# Substitutions in a nanobody against 6-carboxy-5,6,7,8-tetrahydropterin synthase

The target, bacterial 6-carboxy-5,6,7,8-tetrahydropterin synthase: MYRISKQFSFSAAHSLHELSPEHPCTRLHGHNYVITVHLKSEQLNKTGFVCDYKELEKIKEYIDTHLDHQNLNDVMFPLNPSAENLAKMLYDIFKPSFPQLYAVEVSETPKTSAVYEPESE

The starting nanobody, numbered sequentially like the target: QVQLQESGGGLVQAGGSLRLSCAASGRISPNYQLGWFRQAPGKEREFVAAIETVLGFTNYADSVKGRFTISRDNAKNTVYLQMNSLKPEDTAVYYCAAGLFSTDISLYKYWGQGTQVTVSS

Co-folded model of the target and the binder:
Amino acid sequence: MYRISKQFSFSAAHSLHELSPEHPCTRLHGHNYVITVHLKSEQLNKTGFVCDYKELEKIKEYIDTHLDHQNLNDVMFPLNPSAENLAKMLYDIFKPSFPQLYAVEVSETPKTSAVYEPESE
Amino acid sequence: QVQLQESGGGLVQAGGSLRLSCAASGRISPNYQLGWFRQAPGKEREFVAAIETVLGFTNYADSVKGRFTISRDNAKNTVYLQMNSLKPEDTAVYYCAAGLFSTDISLYKYWGQGTQVTVSS
């Protein structure tokens, strides 16, 4: 089993709802997000890769077009724009075009991350 | 206000084809996508297909993969569902919907009235 990952970065604003008023995430604020896509395959293509790197640029184009410099409350409505919800949303968007995709990871800070990895492939 | 209007339903023999259209009017959020759901008699409404309008990412229910193709015409603000190799179990009311690109019905905010597709054996 071969596994690869690739990271993408963007900046966006959000506020989280359903938290206490004292929670710092209830106010609109910005983050530098890192998205990590995780791909796996038992076999490599003819060039020795799990996935053609040109195809992964479509993920960057999606992020740059729809997420970067956006308000995630608007982008993800009606979902609360938590890292967990974003990870699942991106998995659902990319999985049909990238069959090797098995997880999406979202980090809002260098010390924390949320991973969406569905149990079945 | 967003309005969705389906057309192209009808009666067809098993193995035949139909093409559904969904015309959207009004402003849809740039982050909302058009998709298709269906509801057979006595069953819950289920996801069929969706298309991302900028980069053309698509998603299909397993039951229709290889037989159905979703496409869009942005100039006409219209989404199409080409249904080939139709089976009696494809008999349902087909609904156009707009929302986040997902298989989760709860993320779709706008709905059409539906068009009946009947596949006779």

All structures and changes in binding here come from prediction, not experiment.

## Round 1: leucine 107 to methionine

The binder's Leu107, in its CDR3 loop, rests against target loop residues Pro78 and Leu79. Per the model, binding with methionine here falls below that of the starting design, which remains the incumbent, or best so far. The variant has no reliable pose, but branched leucine may fit this patch better than flexible methionine.

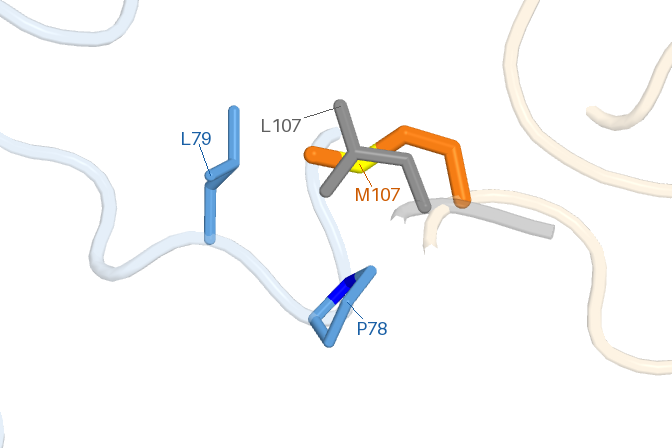
Leucine 107 to methionine, with the old side chain gray, the new one orange, and target Pro78 and Leu79 blue. Throughout, dashed lines are the polar contacts of just the one model drawn; only those that persist from model to model count as bonds in the text.

## Round 2: valine 54 to lysine, asparagine 59 to arginine, leucine 107 to phenylalanine

In CDR2, Val54 meets target Thr65 and His66, and Asn59 meets target Pro96; Leu107 sits as before. Together, these substitutions seem to diminish predicted affinity and are dropped. The new contacts are uncertain, though larger side chains could crowd any of these sites.

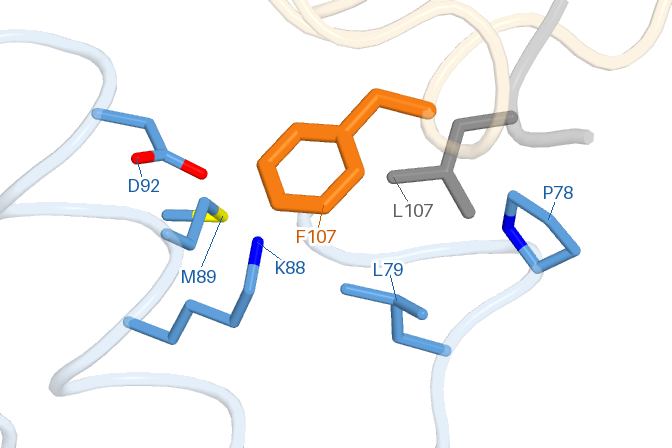
Leucine 107 to phenylalanine, with target Pro78, Leu79 and Met89.

## Round 3: leucine 55 to proline, phenylalanine 57 to tyrosine, phenylalanine 101 to proline

Binder Leu55 touches target Glu61 and Tyr62, Phe57 lies against target Lys58, Tyr62, Ile93, Phe94 and Ser97, and Phe101 covers target Asp92 and Ile93. The computed verdict is reduced binding, so the incumbent stays. No convincing pose emerges. The prolines may distort their loops, and tyrosine's effect cannot be separated from theirs.

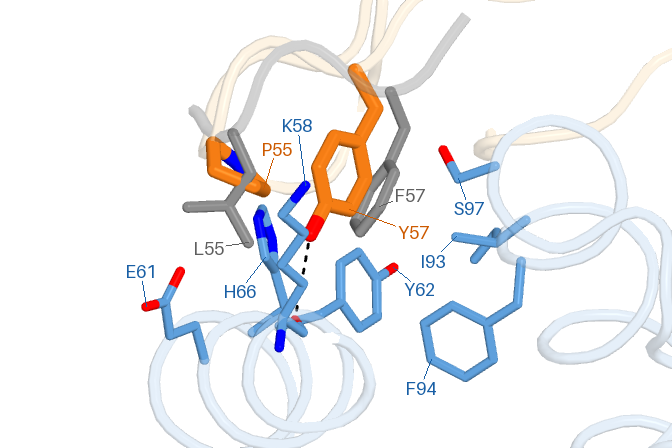
Phenylalanine 57 to tyrosine and leucine 55 to proline, with target Glu61, Tyr62 and Phe94.

## Round 4: leucine 100 to histidine, phenylalanine 101 to leucine, serine 106 to histidine

In CDR3, Leu100 nestles against target Met76, Phe77 and Leu79, and Phe101 against target Asp92 and Ile93; Ser106 has no lasting contact. After these substitutions, the binder is predicted to hold on more loosely than the incumbent, which stands. Its placement is unresolved, but polar histidine or the loss of phenylalanine's ring could weaken hydrophobic packing.

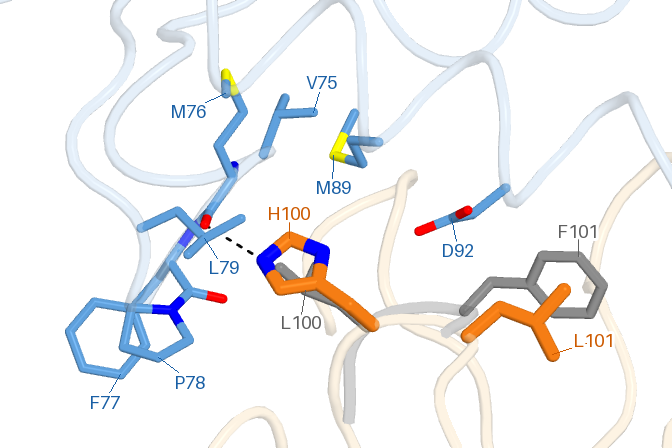
Leucine 100 to histidine and phenylalanine 101 to leucine, with target Met76, Phe77, Leu79 and Asp92.

## Round 5: phenylalanine 101 to tyrosine

This adds a hydroxyl to the ring touching target Asp92 and Ile93. The mutant is expected to bind much as the incumbent does and is not adopted. Keeping the ring may explain the tolerance, although no dependable pose confirms it.

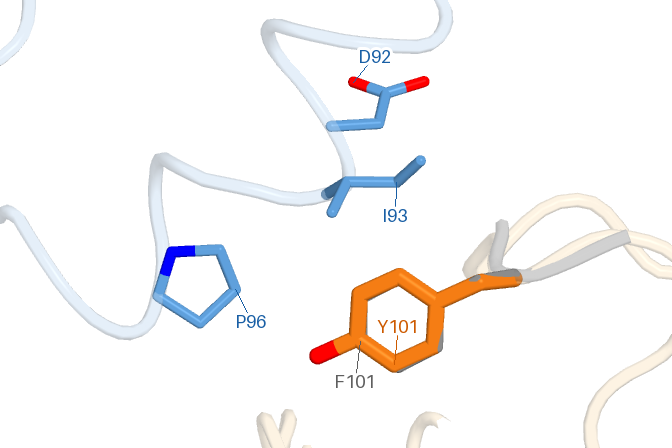
Phenylalanine 101 to tyrosine, with target Asp92, Ile93 and Pro96.

## Round 6: asparagine 31 to glycine, tyrosine 32 to glutamate, valine 54 to threonine

In CDR1, Asn31 hydrogen-bonds to target His66 and touches target Val75, while Tyr32 grazes target Phe77. Val54 meets target Thr65 and His66. For this combination, modelled binding roughly matches the incumbent's, and nothing carries forward.

Gly31 and Glu32 make no stable contacts. Thr54 keeps valine's partners and adds a hydrogen bond to target His66, while binder Lys109 settles against target Phe77. Gains and losses plausibly cancel.

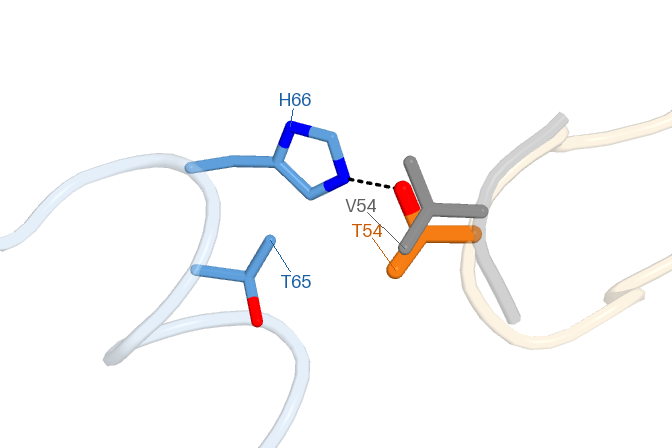
Valine 54 to threonine, with target Thr65 and His66.

## Round 7: proline 30 to threonine, tyrosine 32 to phenylalanine, leucine 55 to tyrosine, asparagine 59 to leucine

Binder Pro30 and Tyr32 brush target His66 and Phe77 respectively; Leu55 contacts target Glu61 and Tyr62, and Asn59 target Pro96. Per the model, binding moves downward, leaving the incumbent in place. Without a trustworthy pose, contacts cannot explain the loss.

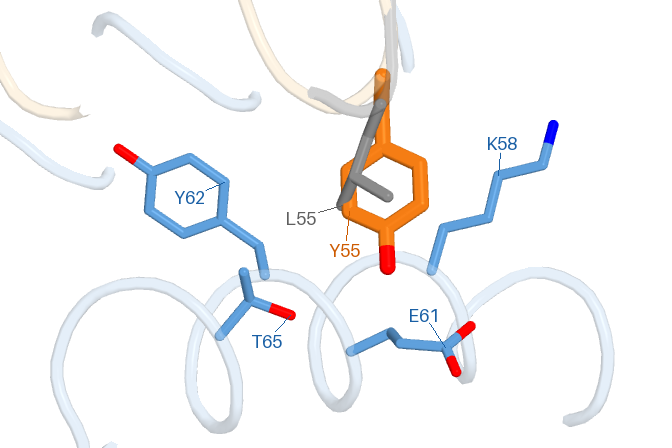
Leucine 55 to tyrosine, with target Lys58, Glu61, Tyr62 and Thr65.

## Round 8: valine 54 to alanine, phenylalanine 57 to glutamine, phenylalanine 101 to leucine

These binder residues all lean on helical target residues, including His66, Tyr62 and Ile93 respectively. The substitutions appear to diminish computed affinity and are discarded. The new arrangement is unclear, but each removes nonpolar surface, probably leaving less to bury.

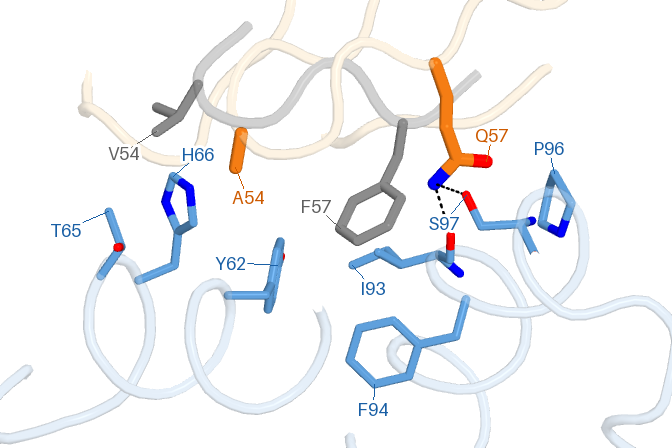
Phenylalanine 57 to glutamine and valine 54 to alanine, with target Tyr62, His66 and Ile93.

## Round 9: tyrosine 32 to phenylalanine, leucine 100 to glutamate, leucine 107 to isoleucine

Both binder leucines press on the target's Met76 to Leu79 stretch, where Tyr32 skims Phe77. The model's verdict is reduced binding, and the incumbent remains. The variant cannot be placed reliably. Burying glutamate's charge among hydrophobic residues is a likely cost, though it is not tested alone.

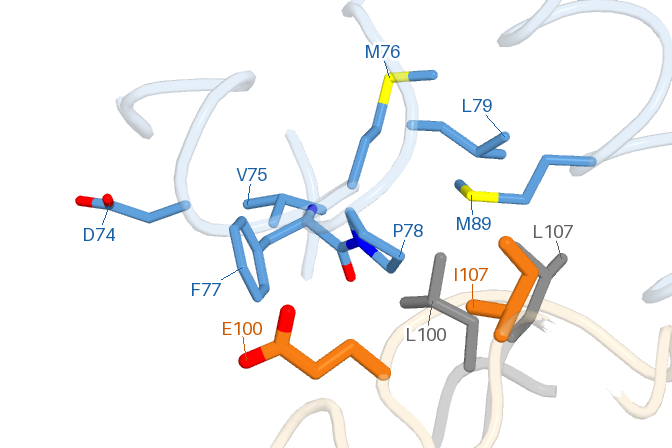
Leucine 100 to glutamate and leucine 107 to isoleucine, overlaid on the earlier design's pose, with target Met76, Phe77, Pro78 and Leu79.

## Round 10: proline 30 to arginine

Binder Pro30 only just reaches target His66. With arginine, the binder is predicted to hold on more tightly, and it becomes the incumbent. Arg30 lightly touches target Thr65, His66 and Gln70. Its longer polar side chain or freer backbone may help, but such faint contacts do not settle the reason.

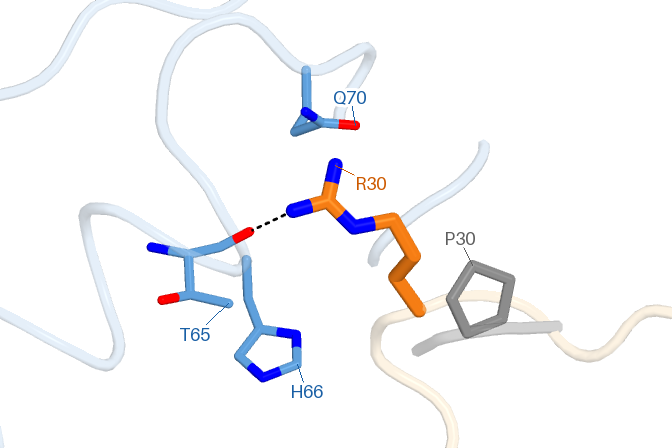
Proline 30 to arginine, with target Thr65, His66 and Gln70.

## Round 11: glutamine 33 to serine, valine 54 to threonine, threonine 58 to isoleucine

Binder Gln33 has no regular target partner, Val54 meets target Thr65 and His66, and Thr58 grazes target Pro96. By prediction, this mutant should bind more avidly than the incumbent, and all three substitutions carry forward.

Ser33 remains unengaged, Thr54 rests on target His66, and Ile58 still only grazes target Pro96. These contacts do not explain the gain, and threonine 54 also appeared in round 6's neutral combination.

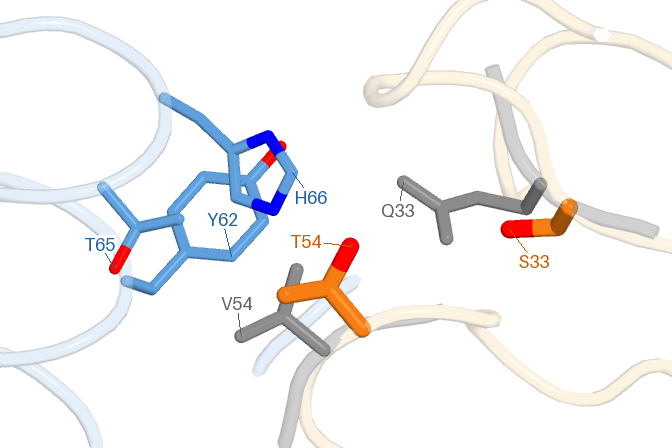
Valine 54 to threonine and glutamine 33 to serine, with target Tyr62, Thr65 and His66.

## Round 12: arginine 30 to lysine

In the incumbent, Arg30 now hydrogen-bonds to the backbone of target Thr65. As for lysine here, predicted binding is about the same, so arginine stays. Lys30 makes the same bond, suggesting that either long, positive donor serves.

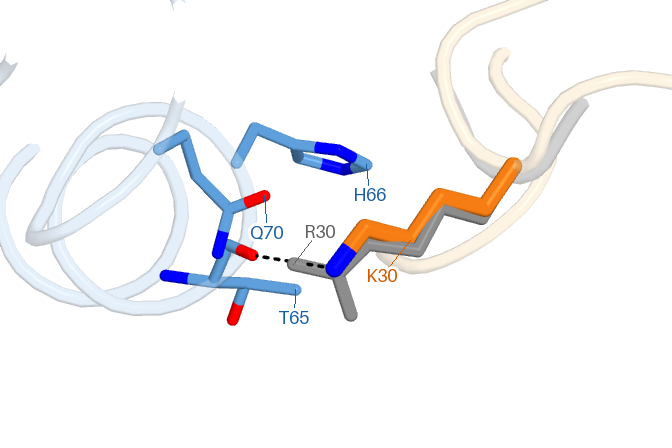
Arginine 30 to lysine, with target Thr65, His66 and Gln70.

## Round 13: phenylalanine 57 to leucine, isoleucine 58 to proline, leucine 100 to phenylalanine

Binder Phe57 sits among target Tyr62, Phe94 and their neighbors, Ile58 brushes target Pro96, and Leu100 contacts target Met76 and Leu79. Per the model, binding moves far below the incumbent's, and the set is rejected. No credible pose remains. Losing the ring at 57, constraining the adjacent backbone and crowding position 100 could each contribute.

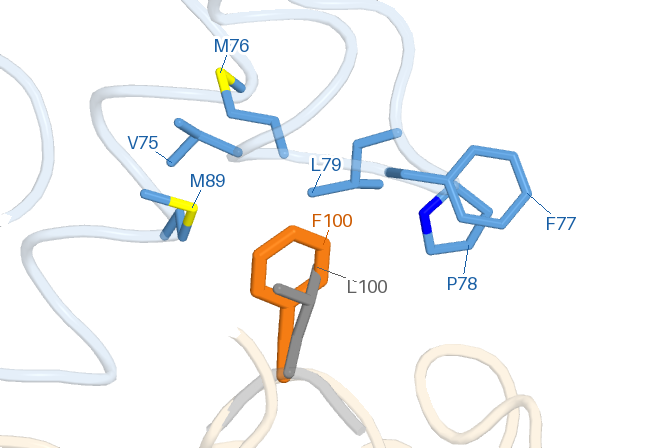
Leucine 100 to phenylalanine, with target Met76, Phe77 and Leu79.

## Round 14: lysine 109 to arginine

The incumbent's Lys109, in CDR3, has no persistent target contact. Arginine seems to enhance predicted affinity and is kept. Arg109 just reaches target Phe77. Its flat guanidinium group may suit an aromatic neighbor, although the contact is slight.

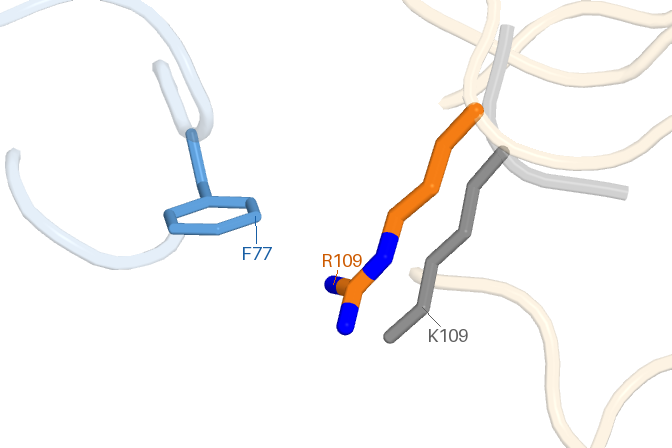
Lysine 109 to arginine, with target Phe77.

## Round 15: threonine 53 to tryptophan, leucine 55 to phenylalanine, serine 106 to threonine

Of these binder residues, only Leu55 consistently touches the target, at Glu61 and Tyr62. The computed verdict is improved binding, giving a new incumbent.

Phe55 keeps those partners and adds target Thr65 and His66. Thr106 skims target Pro78, while Trp53 finds no stable partner. Binder Asn31 and Glu52 also gain packing against target His66 and Tyr62 respectively. Broader coverage of the helix is a plausible cause, but no substitution is isolated.

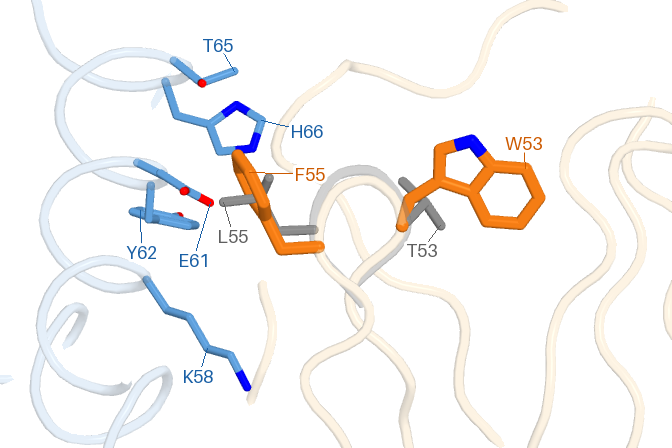
Leucine 55 to phenylalanine and threonine 53 to tryptophan, with target Glu61, Tyr62, Thr65 and His66.

## Round 16: isoleucine 28 to leucine, asparagine 31 to glycine, isoleucine 105 to proline, tyrosine 108 to tryptophan

Binder Asn31 lies against target His66 and Val75, hydrogen-bonding to the latter's backbone; the other three lack sustained contacts. After these substitutions, the binder is expected to hold on more tightly than the incumbent, and replaces it.

Leu28, Pro105 and Trp108 remain unengaged, and Gly31 only brushes target Tyr62 and His66. Binder Arg30 gains packing against target His66 and Gln70 and a hydrogen bond to the latter, while Leu100 loses a contact with target Met89. Glycine may let neighboring Arg30 settle closer, though the other substitutions could matter too.

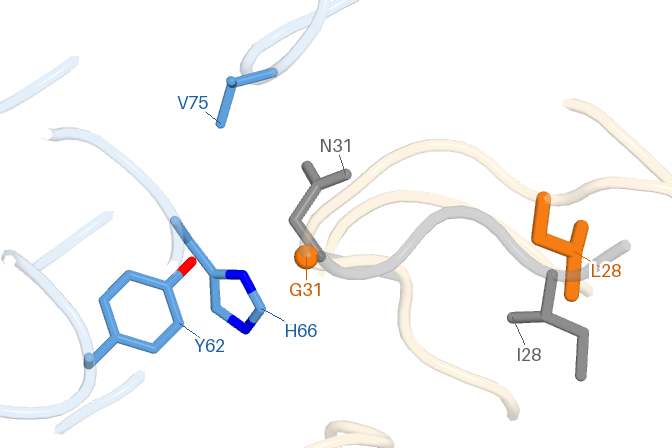
Asparagine 31 to glycine and isoleucine 28 to leucine, with target Tyr62, His66 and Val75.

## What this target wants from a binder

The best design combines the substitutions of rounds 10, 11, 14, 15 and 16. It is predicted to bind far better than the start, through a confidently modelled interface.

Its sequence: QVQLQESGGGLVQAGGSLRLSCAASGRLSRGYSLGWFRQAPGKEREFVAAIEWTFGFINYADSVKGRFTISRDNAKNTVYLQMNSLKPEDTAVYYCAAGLFSTDPTLWRYWGQGTQVTVSS

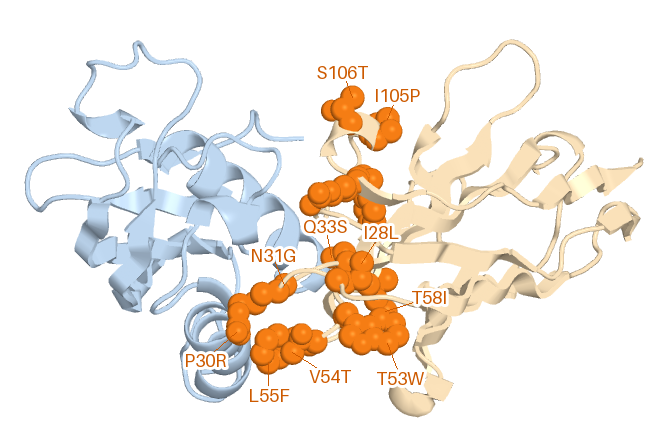
The final complex, with the target pale blue, the binder pale orange, and side chains that differ from the start as orange spheres.

Around target Thr65, His66 and Gln70, the predictions favor hydrogen-bonding partners: a long, positive side chain at binder position 30, accompanied in this design by Glu52 and Thr54. Across the helical surface bearing target Tyr62 and Ile93, they favor aromatic rings at binder positions 55, 57 and 101, with tyrosine tolerated at 101. Binder Asn59 borders this surface at target Pro96. Along target Met76 to Leu79, they favor binder leucines at 100 and 107, with Arg109 against target Phe77.

The predictions disfavor methionine at binder position 107. They also disfavor replacing Leu100, removing the rings at 57 or 101, and putting proline at 55, 58 or 101, though these warnings rest only on combined substitutions.